Target, a DinB family protein from Chloroflexota: MRRKEVVMASITSDSASATAVPDREVIRAELEATRSAYHRLVNSLSAADWKKKSSNPAWRVGQLVWHLAWGAGYFPRGVEECRKGKSRTPPAWILNPLNMLITKFGSRGATPQSVLEKYDAAHARIVTCLESVRDDEWHKGVKPLGAFGAYKTVESVFHSVTLHFREHEAVIVEALRRC

Starting minibinder: DDAFEFFLDRKELPDFLEIMKALFDYLSDTIREFGDDDDDGNDDNRREFRREARELISFLKRLFERFVERFRRRR

Co-folded model of the target and the binder:
């Protein structure tokens, strides 16, 4: 299994030396910009677009769209793992089949309205999580289960929201171009 | 494949078993959480999901049992 895990790509920076406490309002603006970009993406897709195959043969466009909304709900859990210094996140070769199974069934009733609602609900939980972070927690971090993934920190998990979106957005845009 | 070699090269058997338990707990929790969230009222859809989830779990159990056997033979 060679597909990238978005979470892994976003946390390779090993900065134990804090340069500055991040600006919470800059992070909030980043998260809102990503939410808005998700809305624009979903609203630009036709019903036919949802059925188009992507360069990843396991996923159609509609499945990627649904996966983005479902996956957004897990970022607060990633933050909590960093705060506690303990992670249960499995390696990609286990996580990917699980994601495929969940997406296969979860995307079956998905509509533009339902995925926008799901993403907005997840976004609200992400923002609530952001507001709960203390200034001394931004650099707290953890390696995924079994030390198989990259080190992640509270701050890096918030940036992962946008990186995860942009990675799958690129796959969607390419799929639309081909078909 | 690469996943099995990764585990064999980096872990002793007791550590491997502990990691496998944690992974199965994660899988079970995630499958249950999705089942609770996916409230579409479609009994056929729920039944199919549970069947495929059991198949995934069974496949991983068989794979891990083969890994355990290889650990024991390497003693």
């Amino acid at each position: 299994m060679r597909r990238k895990e978005v979470v892994m790509a976003s946390i390779t920076s090993d900065s134990a030396s804090a340069t500055a406490v991040p600006d919470r309002e800059v992070i909030r603006a980043e998260l809102e910009a990503t939410r808005s970009a998700y809305h624009r993406l979903v609203n630009s897709l036709s019903a036919a677009d949802w059925k188009k195959k992507s360069s990843n043969p396991a996923w159609r466009v509609g499945q990627l769209v649904w996966h983005l909304a479902w996956g957004a709900g897990y970022f607060p859990r990633g933050v909590e793992e960093c705060r506690k210094g303990k992670s249960r996140t499995p390696p990609a070769w286990i996580l990917n089949p699980l994601n495929m199974l969940i997406t296969k069934f979860g995307s079956r009733g998905a509509t533009p309205q339902s995925v926008l609602e799901k993403y907005d609900a997840a976004h609200a939980r992400i923002v609530t999580c952001l507001e709960s972070v203390r200034d001394d927690e931004w650099h707290k971090g953890v390696k995924p289960l079994g030390a198989f993934g990259a080190y992640k920190t509270v701050e890096s998990v918030f940036h992962s929201v946008t990186l995860h979106f942009r990675e799958h957005e690129a796959v969607i845009v390419e799929a639309l171009r081909r078909c | 494949d690469d996943a099995f070699e990764f585990f064999l090269d980096r872990k002793e058997l007791p550590d491997f078993l502990e990691i496998m338990k944690a992974l199965f707990d994660y899988l079970s929790d995630t499958i249950r959480e999705f089942g609770d969230d996916d409230d579409d009222g479609n009994d056929d859809n729920r039944r199919e999901f549970r069947r495929e989830a059991r198949e995934l779990i069974s496949f991983l159990k068989r794979l891990f049992e083969r890994f355990v056997e290889r650990f024991r033979r390497r003693r």

The target site is a largely helical, hydrophobic surface running from W93 through L98 to F105, flanked by W66, W70 and the loop residues P90, L145 and F148. R77, R88, K104, R108 and K118 add positive charge. The binder meets it mainly with helices 2 and 3, and all mutations are in the binder. Every structure and outcome here comes from computational prediction, not from an assay.

The first mutant changes F to Y at position 49 and F to W at 64, both in helix 3. F49 rests on target L101 and F105, and F64 on target W93. Basically, the pair pushes predicted binding far below the starting design. No reliable pose emerges, so a poorly accommodated hydroxyl or oversized ring is only a guess.

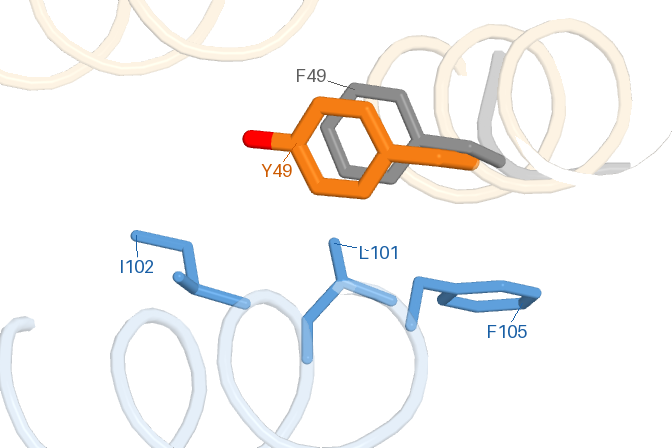
F to Y at position 49 near target L101, I102 and F105, with the old side chain gray, the new one orange and target residues blue. Dashes in these pictures mark polar contacts in a single prediction; the text follows the consensus of the predictions, so the two can differ.

Next come D to Y at position 37, E to S at 52 and L to I at 56. D37 grazes target W70, E52 pairs with target K104 and lies against F105, and L56 covers target P97 and L98. This mutant is a drop, predicted to bind far worse. Its placement is uncertain, though serine could not replace the salt bridge.

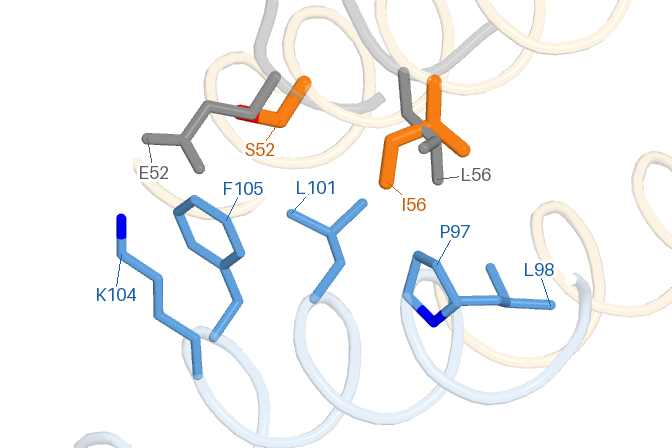
E to S at position 52 and L to I at 56, with target P97, L98, K104 and F105.

In helix 2, Y to M at position 26 accompanies F to W at 34. Y26 spans target R88, P90, L95 and L98, while F34 sits among target W66, W70, I102, F105 and G106. Here, predicted binding is far weaker, with no dependable pose. Either ring may supply a shape its replacement cannot match.

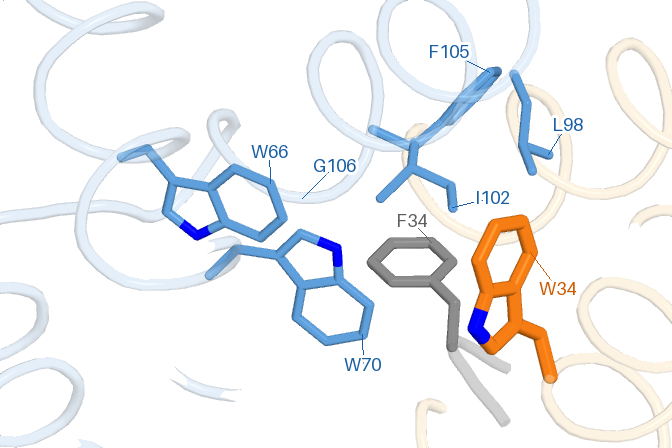
F to W at position 34, laid onto the earlier pose, among target W66, W70, I102 and F105.

Another mutant has A to D at position 3, I to L at 31 and F to M at 34. A3 has no steady contact, I31 touches target L98, and F34 fills its pocket. It seems, from the prediction, to bind far less strongly than the incumbent. The pose is unresolved, but hydrophobicity alone may not suffice at 31 or 34.

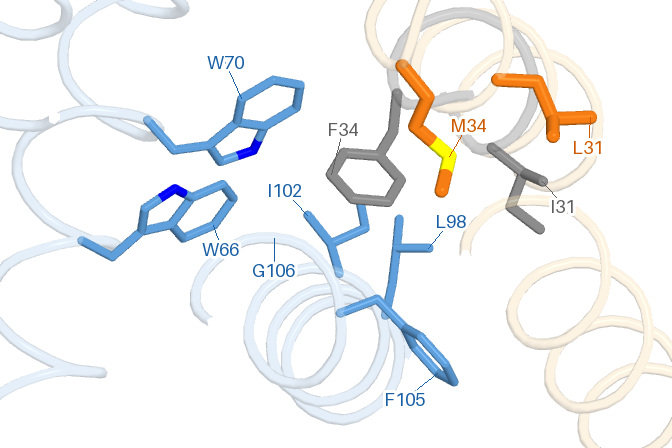
F to M at position 34 and I to L at 31, laid onto the earlier pose, near target W70, L98 and F105.

A to V at position 22 comes with G to F at 35, both in helix 2. A22 touches target L145, and G35 has no steady partner. The pair pushes predicted binding upward and becomes the incumbent. V22 reaches target R88 as well as L145, plausibly filling spare room. F35 makes no steady contact, but replacing glycine could stabilize the helix, so the credit cannot be assigned.

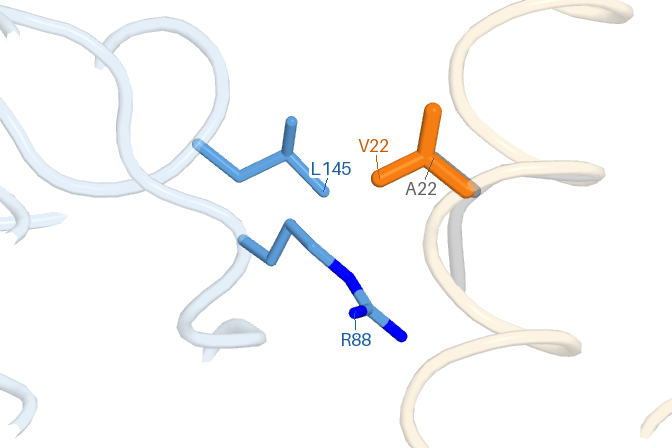
A to V at position 22, with target R88 and L145.

The next mutations are D to E at position 38 and N to D at 45. D38, in a loop, has no steady partner, while N45 in helix 3 hydrogen-bonds to target R108. This one is a drop, with weaker predicted binding. E38 and D45 form salt bridges with target K118 and R108, respectively, but binder F4 loses target F148. Added charge pairs evidently guarantee no gain.

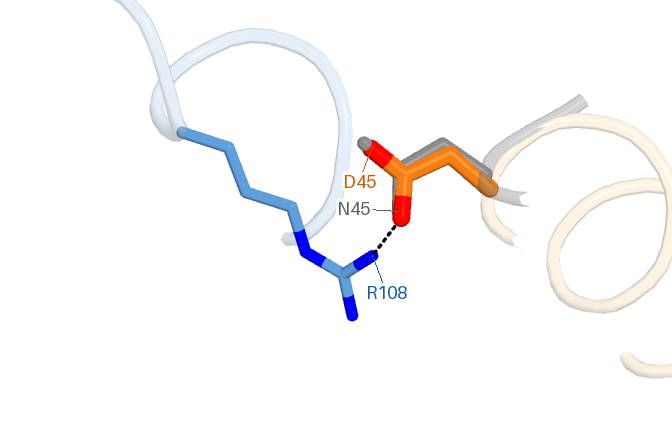
N to D at position 45, with target R108.

E to Y at position 18 joins D to E at both 37 and 38. Of the old residues, only D37 has a steady contact, a salt bridge with target K118. Here the prediction is better binding, and all three mutations enter the incumbent. E38 takes over K118 and lies against target W70, which E37 just brushes, while Y18 has no steady partner. Glutamate's extra length may let position 38 serve both ring and charge, though no mutation is isolated.

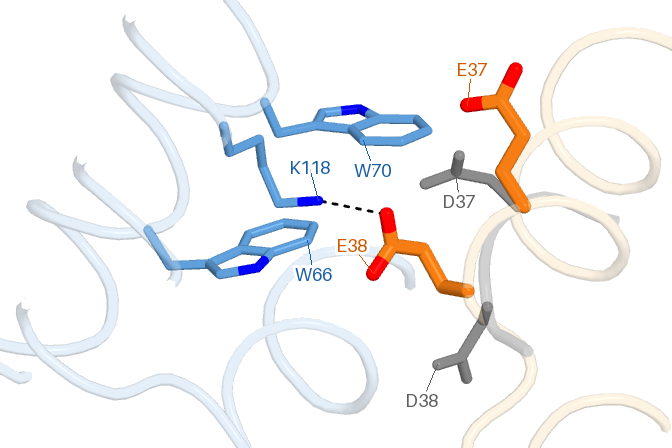
D to E at positions 37 and 38, with target W66, W70 and K118.

D to E at position 25 is tried with N to D at 45. D25 makes a backbone hydrogen bond with target R88, and N45 hydrogen-bonds to target R108. The mutant appears far weaker than the incumbent in modelled binding. E25 only skims R88, and E38 leaves target W70, although D45 pairs with R108 and binder E48 with target K104. With D45 in another loss, suspicion falls on it, perhaps because it puts negative charge beside binder E48.

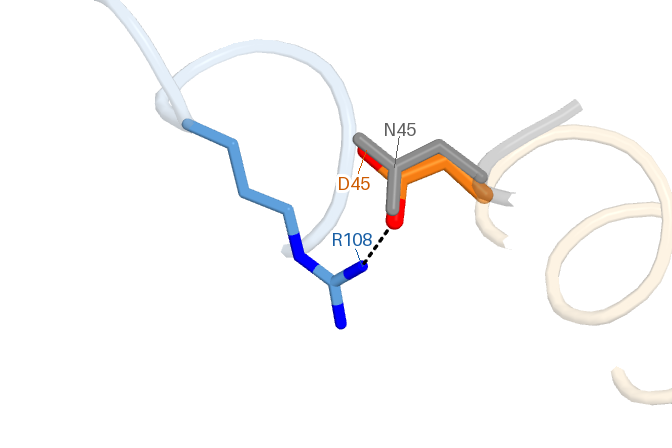
N to D at position 45 beside target R108.

Helix 2 next takes I to T at position 19, F to L at 34 and D to R at 36. I19 touches target L145, F34 occupies its pocket, and D36 has no steady partner. Together they push predicted binding sharply downward. The pose shifts, T19 moves to target P91, and R36 finds no partner. L34 keeps only target W66 and W70, suggesting it underfills the pocket.

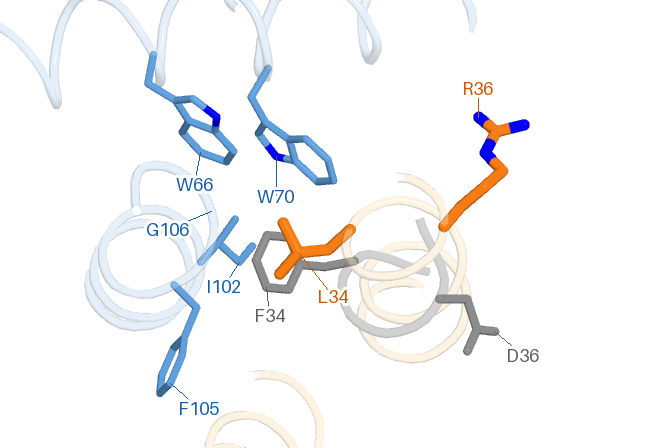
F to L at position 34 and D to R at 36, with target W66, W70, I102 and F105.

E to D at position 33, F to L at 34 and E to L at 52 follow. E33 hydrogen-bonds to target Y74 and pairs with R77, F34 sits in the pocket, and E52 engages target K104 and F105. This is a drop, computed to bind far worse. In a shifted pose, D33 trades its polar partners for target W70, L34 loses target I102 and G106, and L52 keeps only F105. Losing both salt bridges probably compounds a looser fit.

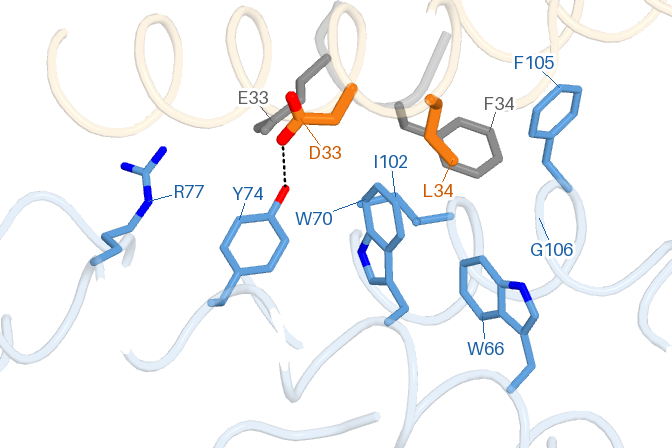
F to L at position 34 and E to D at 33, with target W70, Y74, R77 and F105.

F to I at position 7, in helix 1, is combined with L to M at 23 and L to D at 56. On the target, F7 touches F148, L23 touches P90, I94 and L145, and L56 touches P97. The predicted result is far weaker binding, without a trustworthy pose. A carboxylate against a nonpolar surface is one plausible cause.

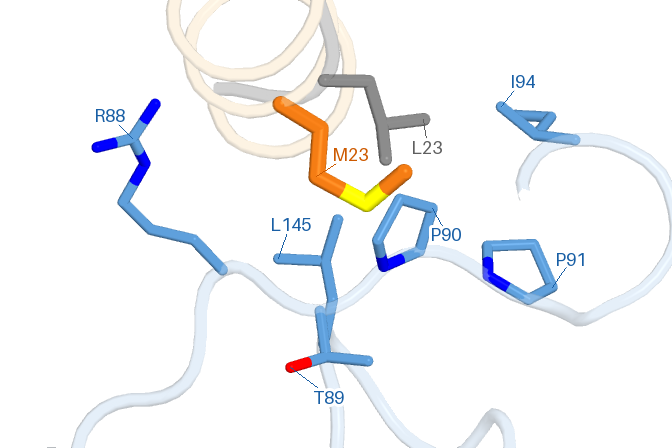
L to M at position 23, laid onto the earlier pose, near target P90, I94 and L145.

E to D at position 33 is now paired with A to V at 53. E33 holds target Y74 and R77, and A53 lightly touches target L101. The mutant seems to bind far less strongly than the incumbent in the prediction. Both positions keep their partners, so local contacts do not explain it. Binder N45 and F49 gain contacts, but L23, L27 and I31 lose target L145, I94 and L98, respectively, hinting that helix 2 sits less snugly.

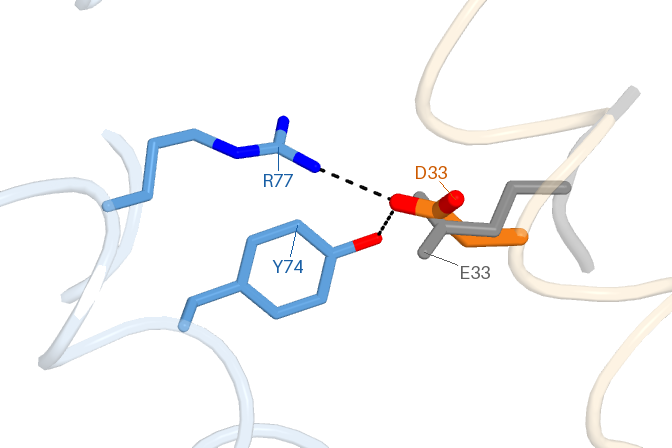
E to D at position 33, with target Y74 and R77.

Helix 3 takes F to L at position 49 and E to L at 52. F49 covers target L101 and F105, and E52 engages target K104 and F105. These push predicted binding steeply downward. The pose shifts, L49 has no steady contact, and L52 keeps F105 without the salt bridge. Leucine probably lacks the reach needed at 49 and the charge needed at 52.

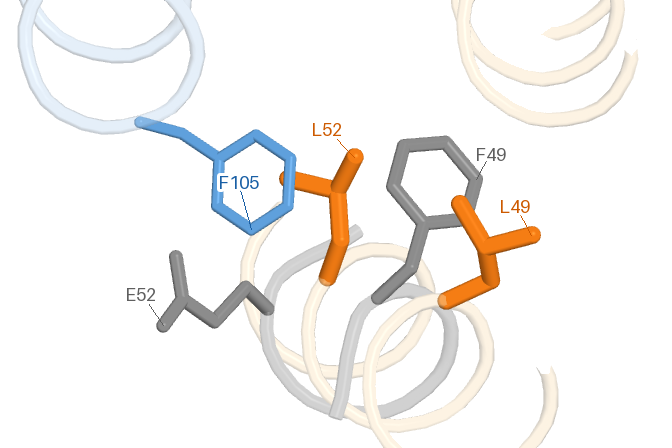
E to L at position 52 and F to L at 49 beside target F105, with the old binder laid onto the new pose.

D to E at position 25 comes next with F to L at 34. D25 hydrogen-bonds with target R88, and F34 fills its pocket. The mutant is a drop, expected to bind far worse. E25 gains a salt bridge with R88, but L34 loses target F105, the pose shifts, and binder I19 and L23 leave target L145. Every mutant with L34 has shifted, suggesting that the ring helps seat helix 2.

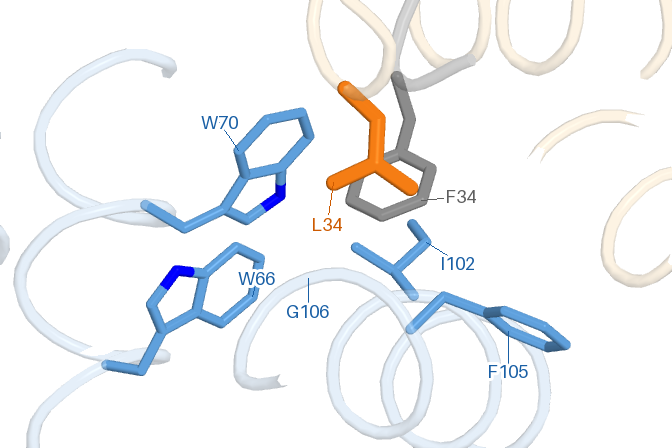
F to L at position 34, with target W66, W70, I102, F105 and G106.

D to E at position 25 is also tried with L to V at 60. D25 has its bond with target R88, while L60 grazes target W93 and I94. Here, predicted binding is about the same, and the incumbent stays. E25 only brushes R88, and V60 has no steady contact. Both positions look tolerant, which points to D45 and L34 as the likelier culprits in the earlier E25 mutants.

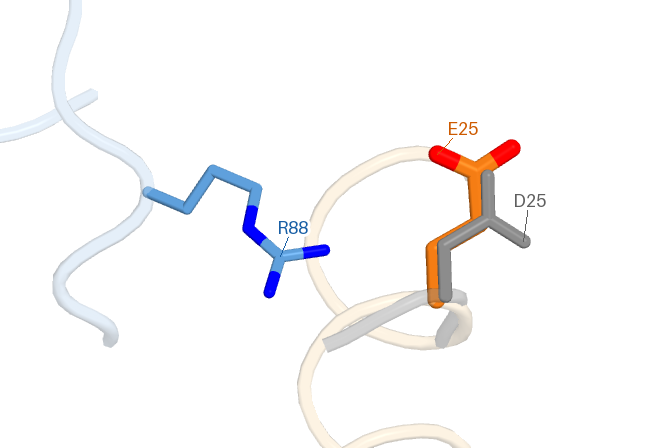
D to E at position 25, with target R88.

D to Q at position 29 joins A to E at 53 and L to M at 63. D29 pairs with target R88, A53 skims target L101, and L63 rests on target W93. Predicted binding appears far weaker than the incumbent's, and no convincing pose forms. Removing a salt bridge or placing a charge beside L101 could each be responsible.

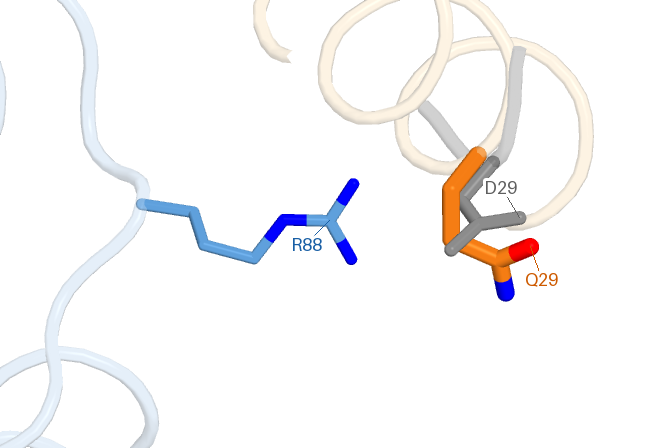
D to Q at position 29, with target R88.

N to D at position 45 is combined with F to L at 49 and E to L at 52. The old residues engage target R108, L101, F105 and K104. The combination pushes predicted binding far downward, leaving the pose undetermined. As with the leucine pair alone, losing the ring and the K104 salt bridge is a likely cause, and D45 offers no rescue.

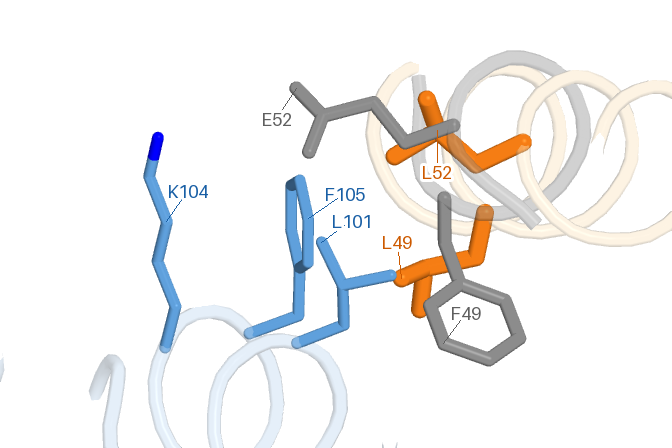
E to L at position 52 and F to L at 49, with target L101, K104 and F105.

The best design carries E to Y at position 18, A to V at 22, G to F at 35, and D to E at 37 and 38. It has a confidently modelled interface and is predicted to bind better than the start.

Final sequence: DDAFEFFLDRKELPDFLYIMKVLFDYLSDTIREFFDEEDDGNDDNRREFRREARELISFLKRLFERFVERFRRRR

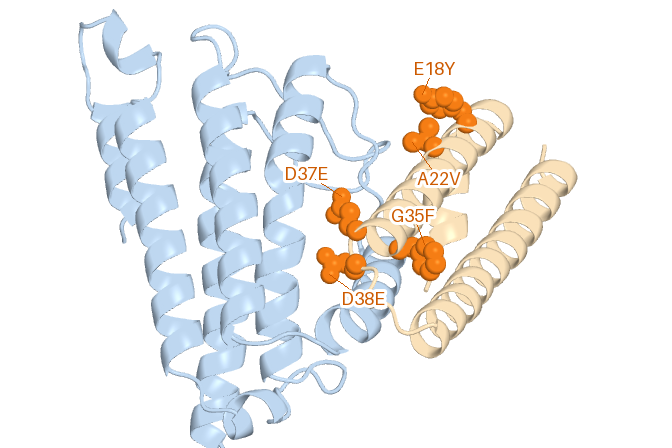
The final complex, with the target pale blue, the binder pale orange and side chains that differ from the start as orange spheres.

The predictions favor a hydrophobic core with well-matched shapes. Phenylalanine suits binder position 34, among target W66, W70, I102 and F105, and position 49, over target L101 and F105. Binder V22, L23, Y26, L27 and I31 cover the strip from target L145 and P90 to L98, while L56, L63 and F64 cover target P97 and W93, and F7 meets target F148.

Around that core, the predictions favor acidic binder residues facing basic target ones: D29 with R88, E33 with R77, E38 with K118, E48 with R108 and E52 with K104. Neutral asparagine is preferred at 45, while 25 and 60 appear to tolerate conservative changes. They disfavor replacing F34 or F49, shortening E33, removing the charge at 52, enlarging A53, or putting an acid against the hydrophobic surface. Because the mutations always come in groups, each single-position preference remains an inference.